Editing a nanobody against Helicobacter thioredoxin

The target, thioredoxin from Helicobacter: MIENIDSKRFYEVIKQGCVVVDFSAPWCPDCRAIDPMLEVLAQEFAGKITIFKVSFDTQTHLKDELNIRKIPTLIFYKDGKEVGERLIEPHSIESIRSAFNTLL

The starting nanobody, numbered sequentially rather than by an antibody scheme: EVQLVESGGGLVQPGRSLTLSCAASGFISNIKMMGWYRQAPGKQRELVAAITPDGTYYADSVKGRFTISRDNAKNSIYLQMNSLRPEDTALYYCAIYAGPPGSYRGGDYYMYWGQGTQVTVSS

Predicted complex (target, then binder):
């Protein structure tokens, strides 16, 4: 199960370990399409990678600070630092899994 | 330049109805979502209802009581609010998620917001 978090918790959870943040919205069809893929990957990488979700449409300060202009967008963090490339509007579980493996 | 102007807010008693209107002006292309959000004092802004090309979405707290609709000819959306409750008291914002004029497929998208209209439900 992927926790939906606000901006305050976002800054807390990214500080340590391998964290993936999914910027999404409840009305977004493309976001709903990848939700089951992220649930599978959350189980597959349990204990290694933690996934969180942020509501793009209501966390306006955070989305502006991070310059998020499309959803879904996945951002990868390792010990407090954004690493690698963001996945913008991914559509296959294999592309997401590959990015998860690179994060480790 | 995109402008959103909400209207229809006011003070009403519990159990009554209100209709909110949002008029959009300026050139708007490639609209992905039009919707209503609300923010109560001391709370974060929350989604109330949205309309997309794929259908409508409602927050659980308003399902069965609120109805969103869109008039494409007037570039307007509406929120019919029935059976209003004190917990519906909030500043209601119209929002659009769309590209700027002339944007390409795959370009940036922005949330555009109105100024808000106050709804107060009180005895």
């Amino acid at each position: 199960m992927i926790e939906n978090i606000d901006s305050k918790r976002f800054y807390e959870v990214i500080k340590q370990g391998c964290v993936v943040v999914d910027f999404s919205a409840p009305w977004c069809p493309d976001c709903r399409a990848i939700d089951p893929m992220l649930e599978v990957l959350a189980q597959e990488f349990a204990g290694k990678i933690t996934i969180f979700k942020v509501s793009f449409d209501t966390q306006t300060h955070l989305k502006d600070e991070l310059n998020i202009r499309k959803i879904p967008t996945l951002i990868f963090y390792k010990d407090g630092k954004e690493v690698g490339e963001r996945l913008i509007e991914p559509h296959s579980i294999e592309s997401i899994r590959s990015a998860f493996n690179t994060l480790l | 330049e995109v402008q959103l102007v909400e209207s229809g807010g006011g003070l009403v008693q519990p159990g009554r109805s209100l209709t909110l209107s949002c008029a959009a002006s300026g050139f708007i292309s490639n609209i992905k979502m039009m919707g209503w959000y609300r923010q109560a004092p001391g709370k974060q802004r929350e989604l109330v209802a949205a309309i997309t090309p794929d259908g409508t979405y409602y927050a659980d707290s308003v399902k069965g009581r609120f109805t969103i609709s869109r008039d494409n000819a007037k570039n307007s959306i509406y929120l019919q609010m029935n059976s209003l409750r004190p917990e519906d008291t909030a500043l209601y914002y119209c929002a659009i998620y769309a590209g700027p004029p002339g944007s390409y497929r795959g370009g940036d998208y922005y949330m555009y917001w109105g100024q808000g209209t106050q709804v107060t439900v009180s005895s």

All structures and binding changes described here were predicted by computation, not observed in experiments.

1. The first step combined T52→Y in CDR2 with G106→D and G107→A in CDR3, and the result was a large predicted loss of binding relative to the starting design. T52 had rested against target W27, while both glycines only grazed target K70. The variant could not be placed reliably, and no single edit could be blamed. The starting design remained the running best.

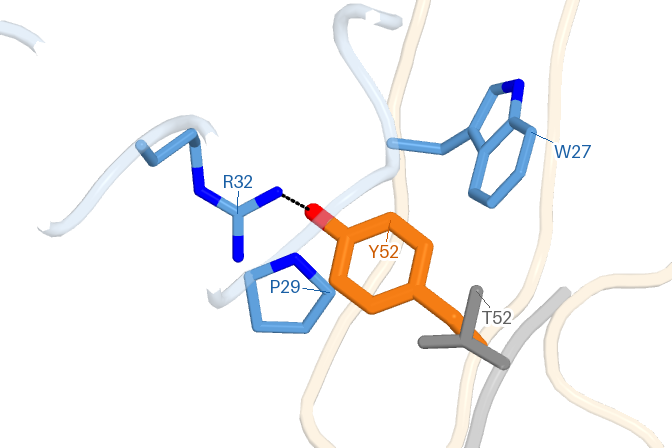
T52→Y near target W27, P29 and R32, with the old side chain gray, the new one orange and target residues blue. Dashes in these pictures mark polar contacts in a single prediction; a bond that most other predictions lack is treated as absent in the text.

2. Compared with the running best, the binder carrying M111→Q in CDR3 showed about the same predicted affinity. Methionine had lain against target F56, whereas glutamine hydrogen-bonded to target K63, and binder Y110 lost contact with target R69. The polar bond may have offset the lost packing. The edit was not kept.

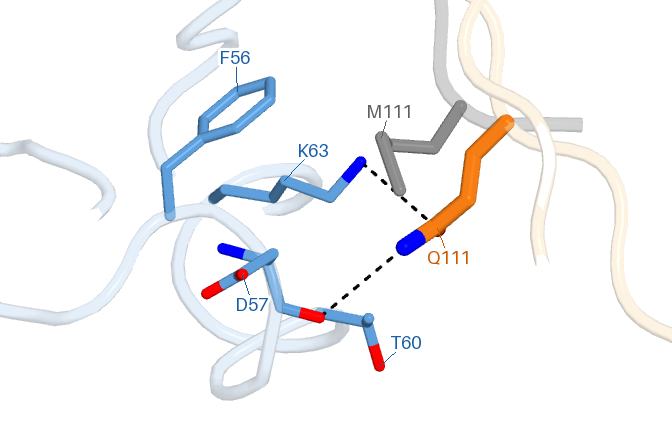
M111→Q beside target F56, D57, T60 and K63.

3. Modelled binding strength for A50→I in CDR2 was far lower than for the running best. Alanine had touched target W27, and with isoleucine no dependable binding arrangement emerged. A methyl group probably fitted beside that ring where a larger, branched side chain could not.

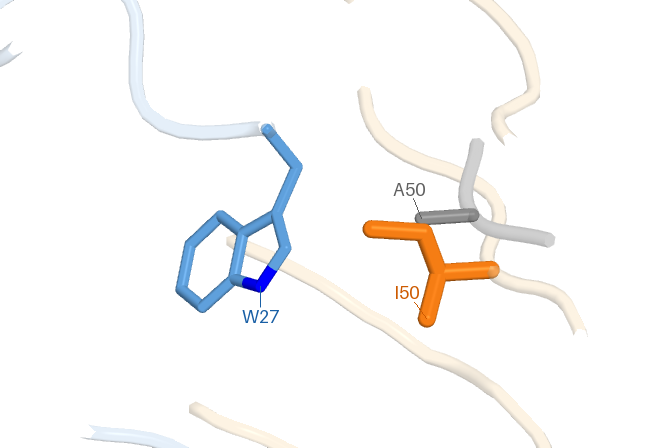
A50→I next to target W27.

4. Following Y57→F in CDR2 with Y97→H and Y109→F in CDR3, predicted affinity fell sharply from the running best. F57 still met target P26 and W27, and H97 still met target W27 and F56. However, Y109 had touched target K70 and shared a backbone hydrogen bond with target R69, whereas F109 only brushed R69. Binder Y110 also lost R69. A loosened CDR3 or the smaller ring at 97 could have contributed.

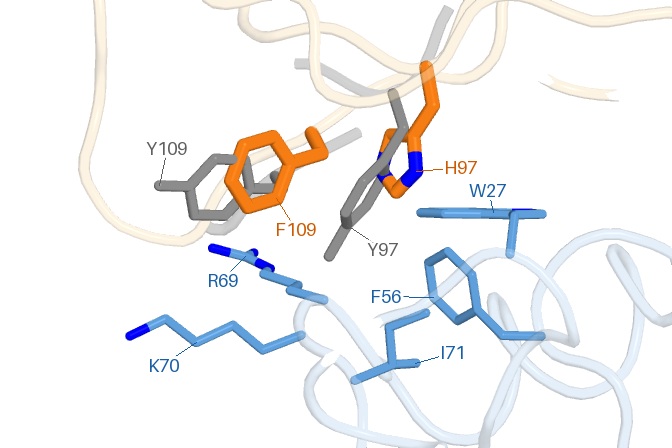
Y97→H and Y109→F among target W27, F56, R69, K70 and I71.

5. Placed alone in the running best, T52→Y appeared strongly unfavorable to computed binding. Threonine's fit against target W27 gave way to an uncertain placement of the binder, suggesting that tyrosine was too bulky here. This edit could have accounted for the loss in step 1, although that did not show the glycine edits to be harmless.

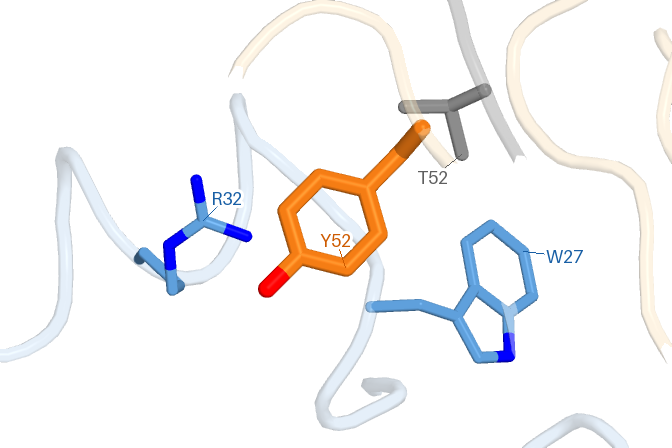
T52→Y with target W27 and R32.

6. The M33→W variant, edited in CDR1, gave a large predicted loss relative to the running best. M33 had been another neighbor of target W27, and the variant yielded no trustworthy complex. Two tryptophans can stack well, but this site may have lacked room for a rigid double ring in place of flexible methionine.

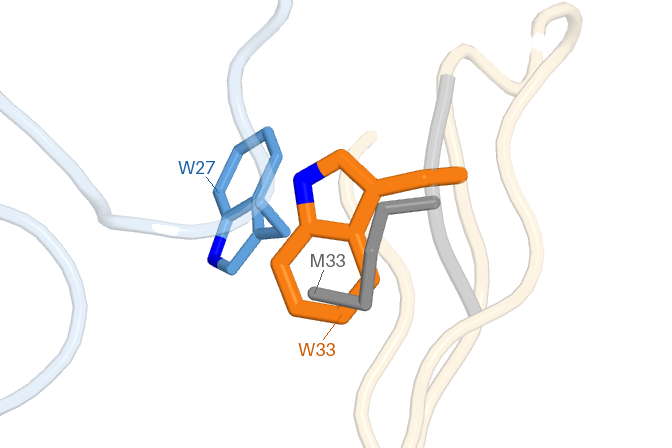
M33→W beside target W27.

7. Against the running best, the binder carrying Y104→G, Y109→G and Y110→E in CDR3 showed essentially no change in expected affinity. Position 104 had no persistent target contact before or after. G109 gave up the backbone bond to target R69 and the contact with K70, while E110 left R69 and only skimmed target K63. The contacts did not explain why these losses cost so little. None of the edits was retained.

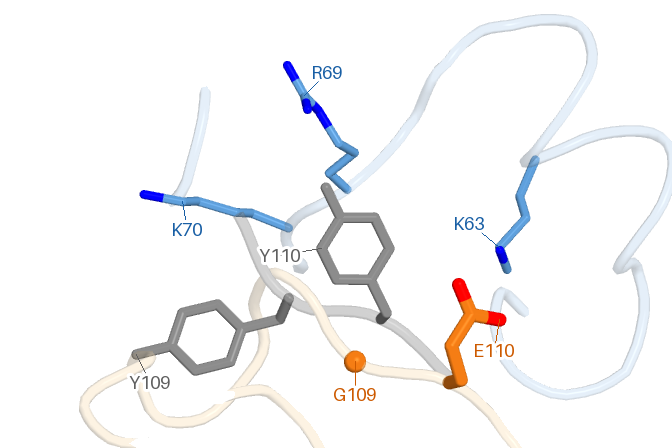
Y110→E and Y109→G near target K63, R69 and K70.

8. With T52→Q and Y57→F in CDR2 and D108→Y in CDR3, modelled binding was weaker than for the running best. Q52 reached target P29 as well as W27, F57 kept tyrosine's partners, and Y108 added a hydrogen bond to target R69. Elsewhere, binder D54 lost P29, Y109 lost its backbone bond to R69, and Y110 also lost R69. The new contacts apparently failed to repay the disruption around them.

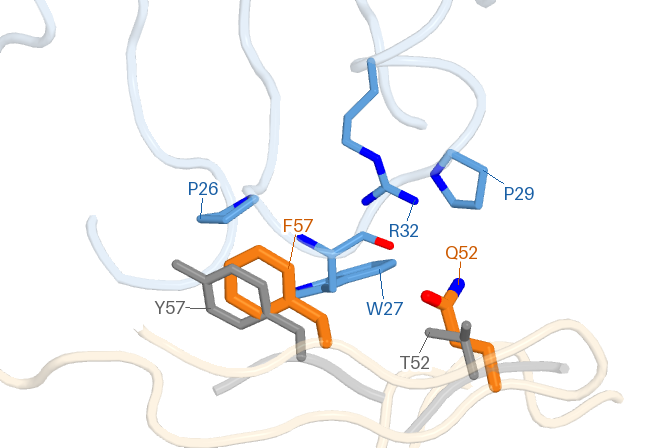
Y57→F and T52→Q with target P26, W27, P29 and R32.

9. Following Y109→Q in CDR3, predicted affinity increased over the running best. Glutamine preserved the backbone hydrogen bond with target R69 but dropped tyrosine's contact with target K70. Since that bond joins main-chain atoms, it needs no aromatic ring. A flexible polar side chain may have suited this charged loop, though the contacts alone did not explain the gain. The variant became the running best.

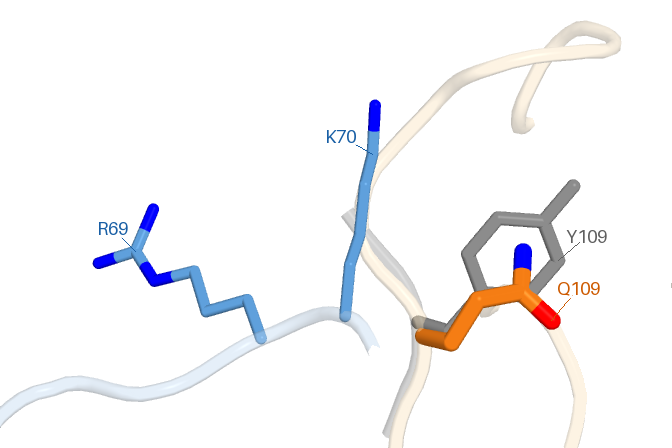
Y109→Q beside target R69 and K70.

10. Added to the running best, Y97→W in CDR3 appeared favorable to computed binding. Tyrosine had touched target W27, F56 and I71 and hydrogen-bonded to the I71 backbone. Tryptophan kept W27 and F56 and exchanged I71 for R69 and K70. Binder Q44 gained a hydrogen bond to target D6, while binder D108 lost a salt bridge with R69. The broader ring probably spanned the target's aromatic patch and neighboring loop better. The edit was carried forward alongside Q109.

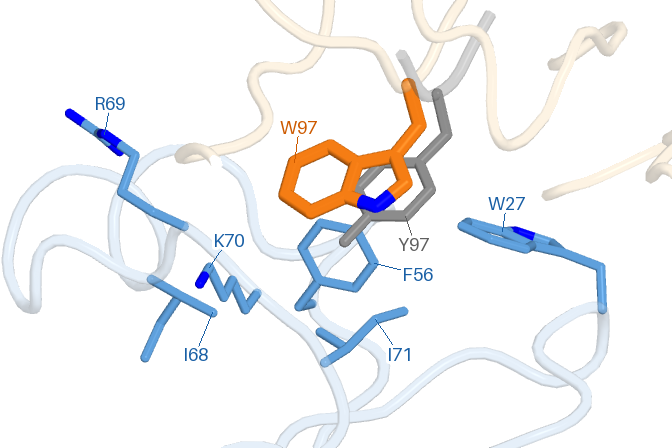
Y97→W among target W27, F56, R69, K70 and I71.

11. This step joined T52→L in CDR2 to Q109→F and Y110→D in CDR3, and predicted binding fell far below the running best. T52 had contacted target W27, while Q109 and Y110 had both engaged target R69. No reliable complex remained to inspect. Crowding at 52 would have been consistent with step 5, but the effects could not be separated.

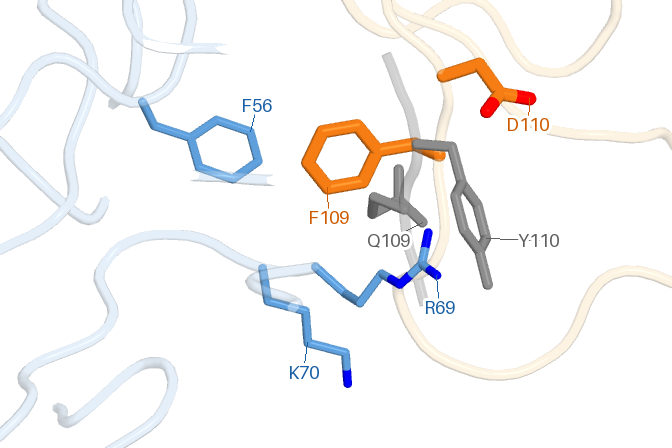
Q109→F and Y110→D near target F56, R69 and K70.

12. Compared with the running best, the binder carrying W97→I showed a large loss of predicted affinity. Isoleucine retained target W27 but no longer reached F56, R69 or K70. Binder Y37 also lost its hydrogen bond to W27, A50 its contact with that ring, and G106 its backbone bond to K70. The large aromatic side chain therefore seemed to steady the interface well beyond its own contacts.

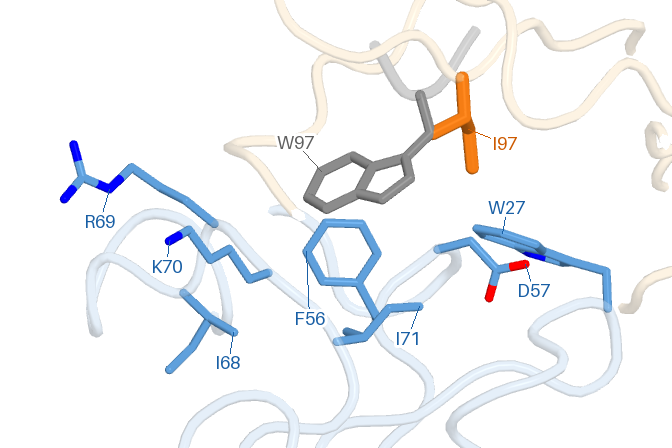
W97→I among target W27, F56, R69 and K70.

13. Computed binding strength for M111→V was far lower than for the running best. Methionine had lain against target F56 and D57, and the valine variant could not be positioned with confidence. Glutamine had been tolerated here in an earlier design, so length and flexibility may have mattered more than hydrophobicity. Valine is short and branches right beside the backbone.

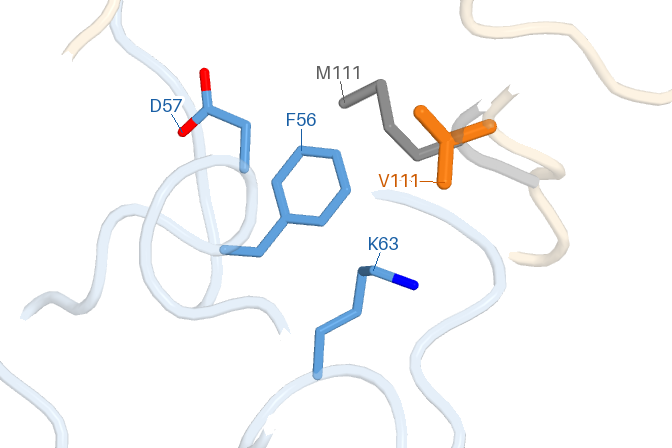
M111→V overlaid on the earlier design's pose, with target F56, D57 and K63.

14. After T52→I in CDR2 with G106→Q and D108→W in CDR3, expected affinity dropped steeply from the running best. T52 had touched target W27, G106 had bonded through its backbone to target K70, and D108 had rested on target R69. Every edit added bulk at a contact, so crowding was plausible, but the complex was too uncertain to locate the cause.

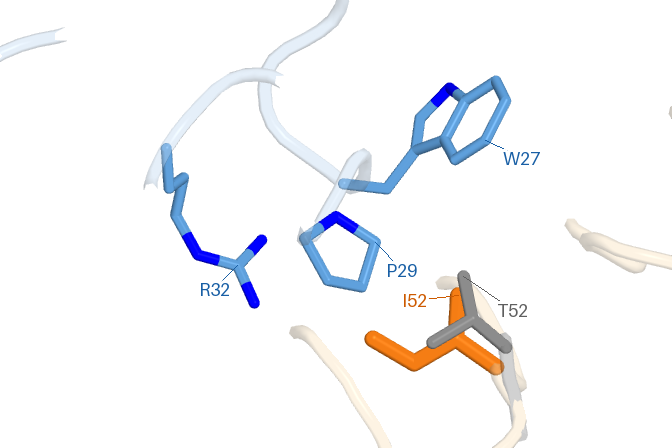
T52→I near target W27, P29 and R32.

15. In the running best, Y57→V in CDR2 appeared unfavorable to modelled binding. Tyrosine had covered both target P26 and W27, whereas valine reached only W27. Aromatic rings often sit well against proline, and phenylalanine had preserved both contacts in steps 4 and 8, so the ring's reach was probably what valine lacked. Y57 stayed.

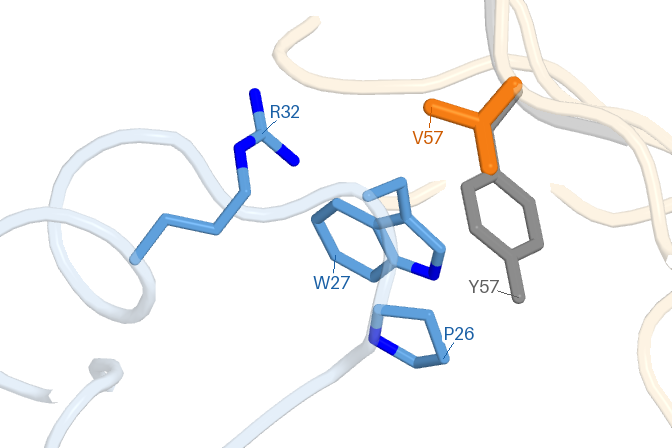
Y57→V beside target P26, W27 and R32.

16. The variant with R105→P, Q109→K and Y110→E in CDR3 gave a predicted gain in binding over the running best, and the edits were kept. Position 105 had no lasting target contact in either form. K109 preserved the backbone pairing with target R69 and added another backbone hydrogen bond to it. E110 lay against R69 as tyrosine had, and formed salt bridges with both R69 and target K63. Charge pairing plausibly helped, but no edit was isolated, and E110 had made no such bridges in step 7.

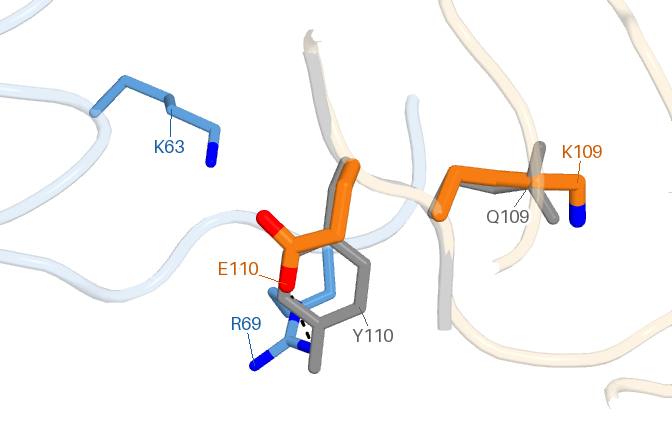
Y110→E and Q109→K with target K63 and R69.

The overall best design came from step 16 and carried Y97→W, R105→P, Y109→K and Y110→E. It was predicted to bind far better than the start, with a confidently modelled interface.

Its sequence: EVQLVESGGGLVQPGRSLTLSCAASGFISNIKMMGWYRQAPGKQRELVAAITPDGTYYADSVKGRFTISRDNAKNSIYLQMNSLRPEDTALYYCAIWAGPPGSYPGGDKEMYWGQGTQVTVSS

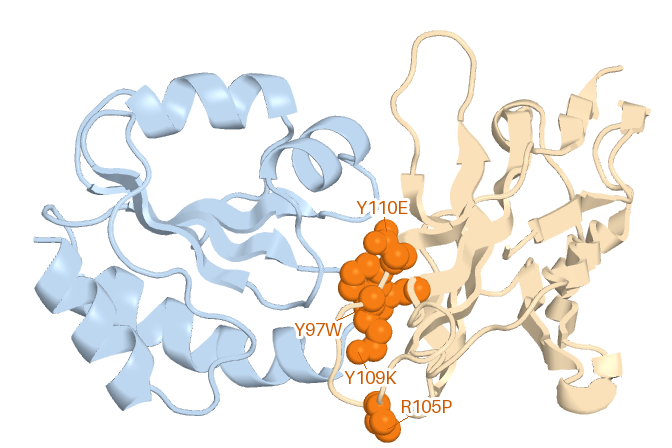
The whole final complex, with the target pale blue, the binder pale orange and side chains that differ from the start as orange spheres.

The predictions favored a binder that enclosed target W27 with M33, Y37, L47, A50, T52, Y57 and W97. Within that group, they preferred small side chains at 50 and 52, flexible methionine at 33, an aromatic ring at 57, and tryptophan at 97 to reach target F56, R69 and K70. Framework residues Y37 and Q44 supplied hydrogen bonds but were never varied.

Along the target's basic patch, the favored design offered backbone hydrogen bonds from G106 and position 109, a long polar side chain at 109, and glutamate at 110 pairing with target K63 and R69. A long, unbranched residue suited 111. The predictions argued against adding bulk at 33, 50 or 52, and against short, branched replacements at 57, 97 or 111.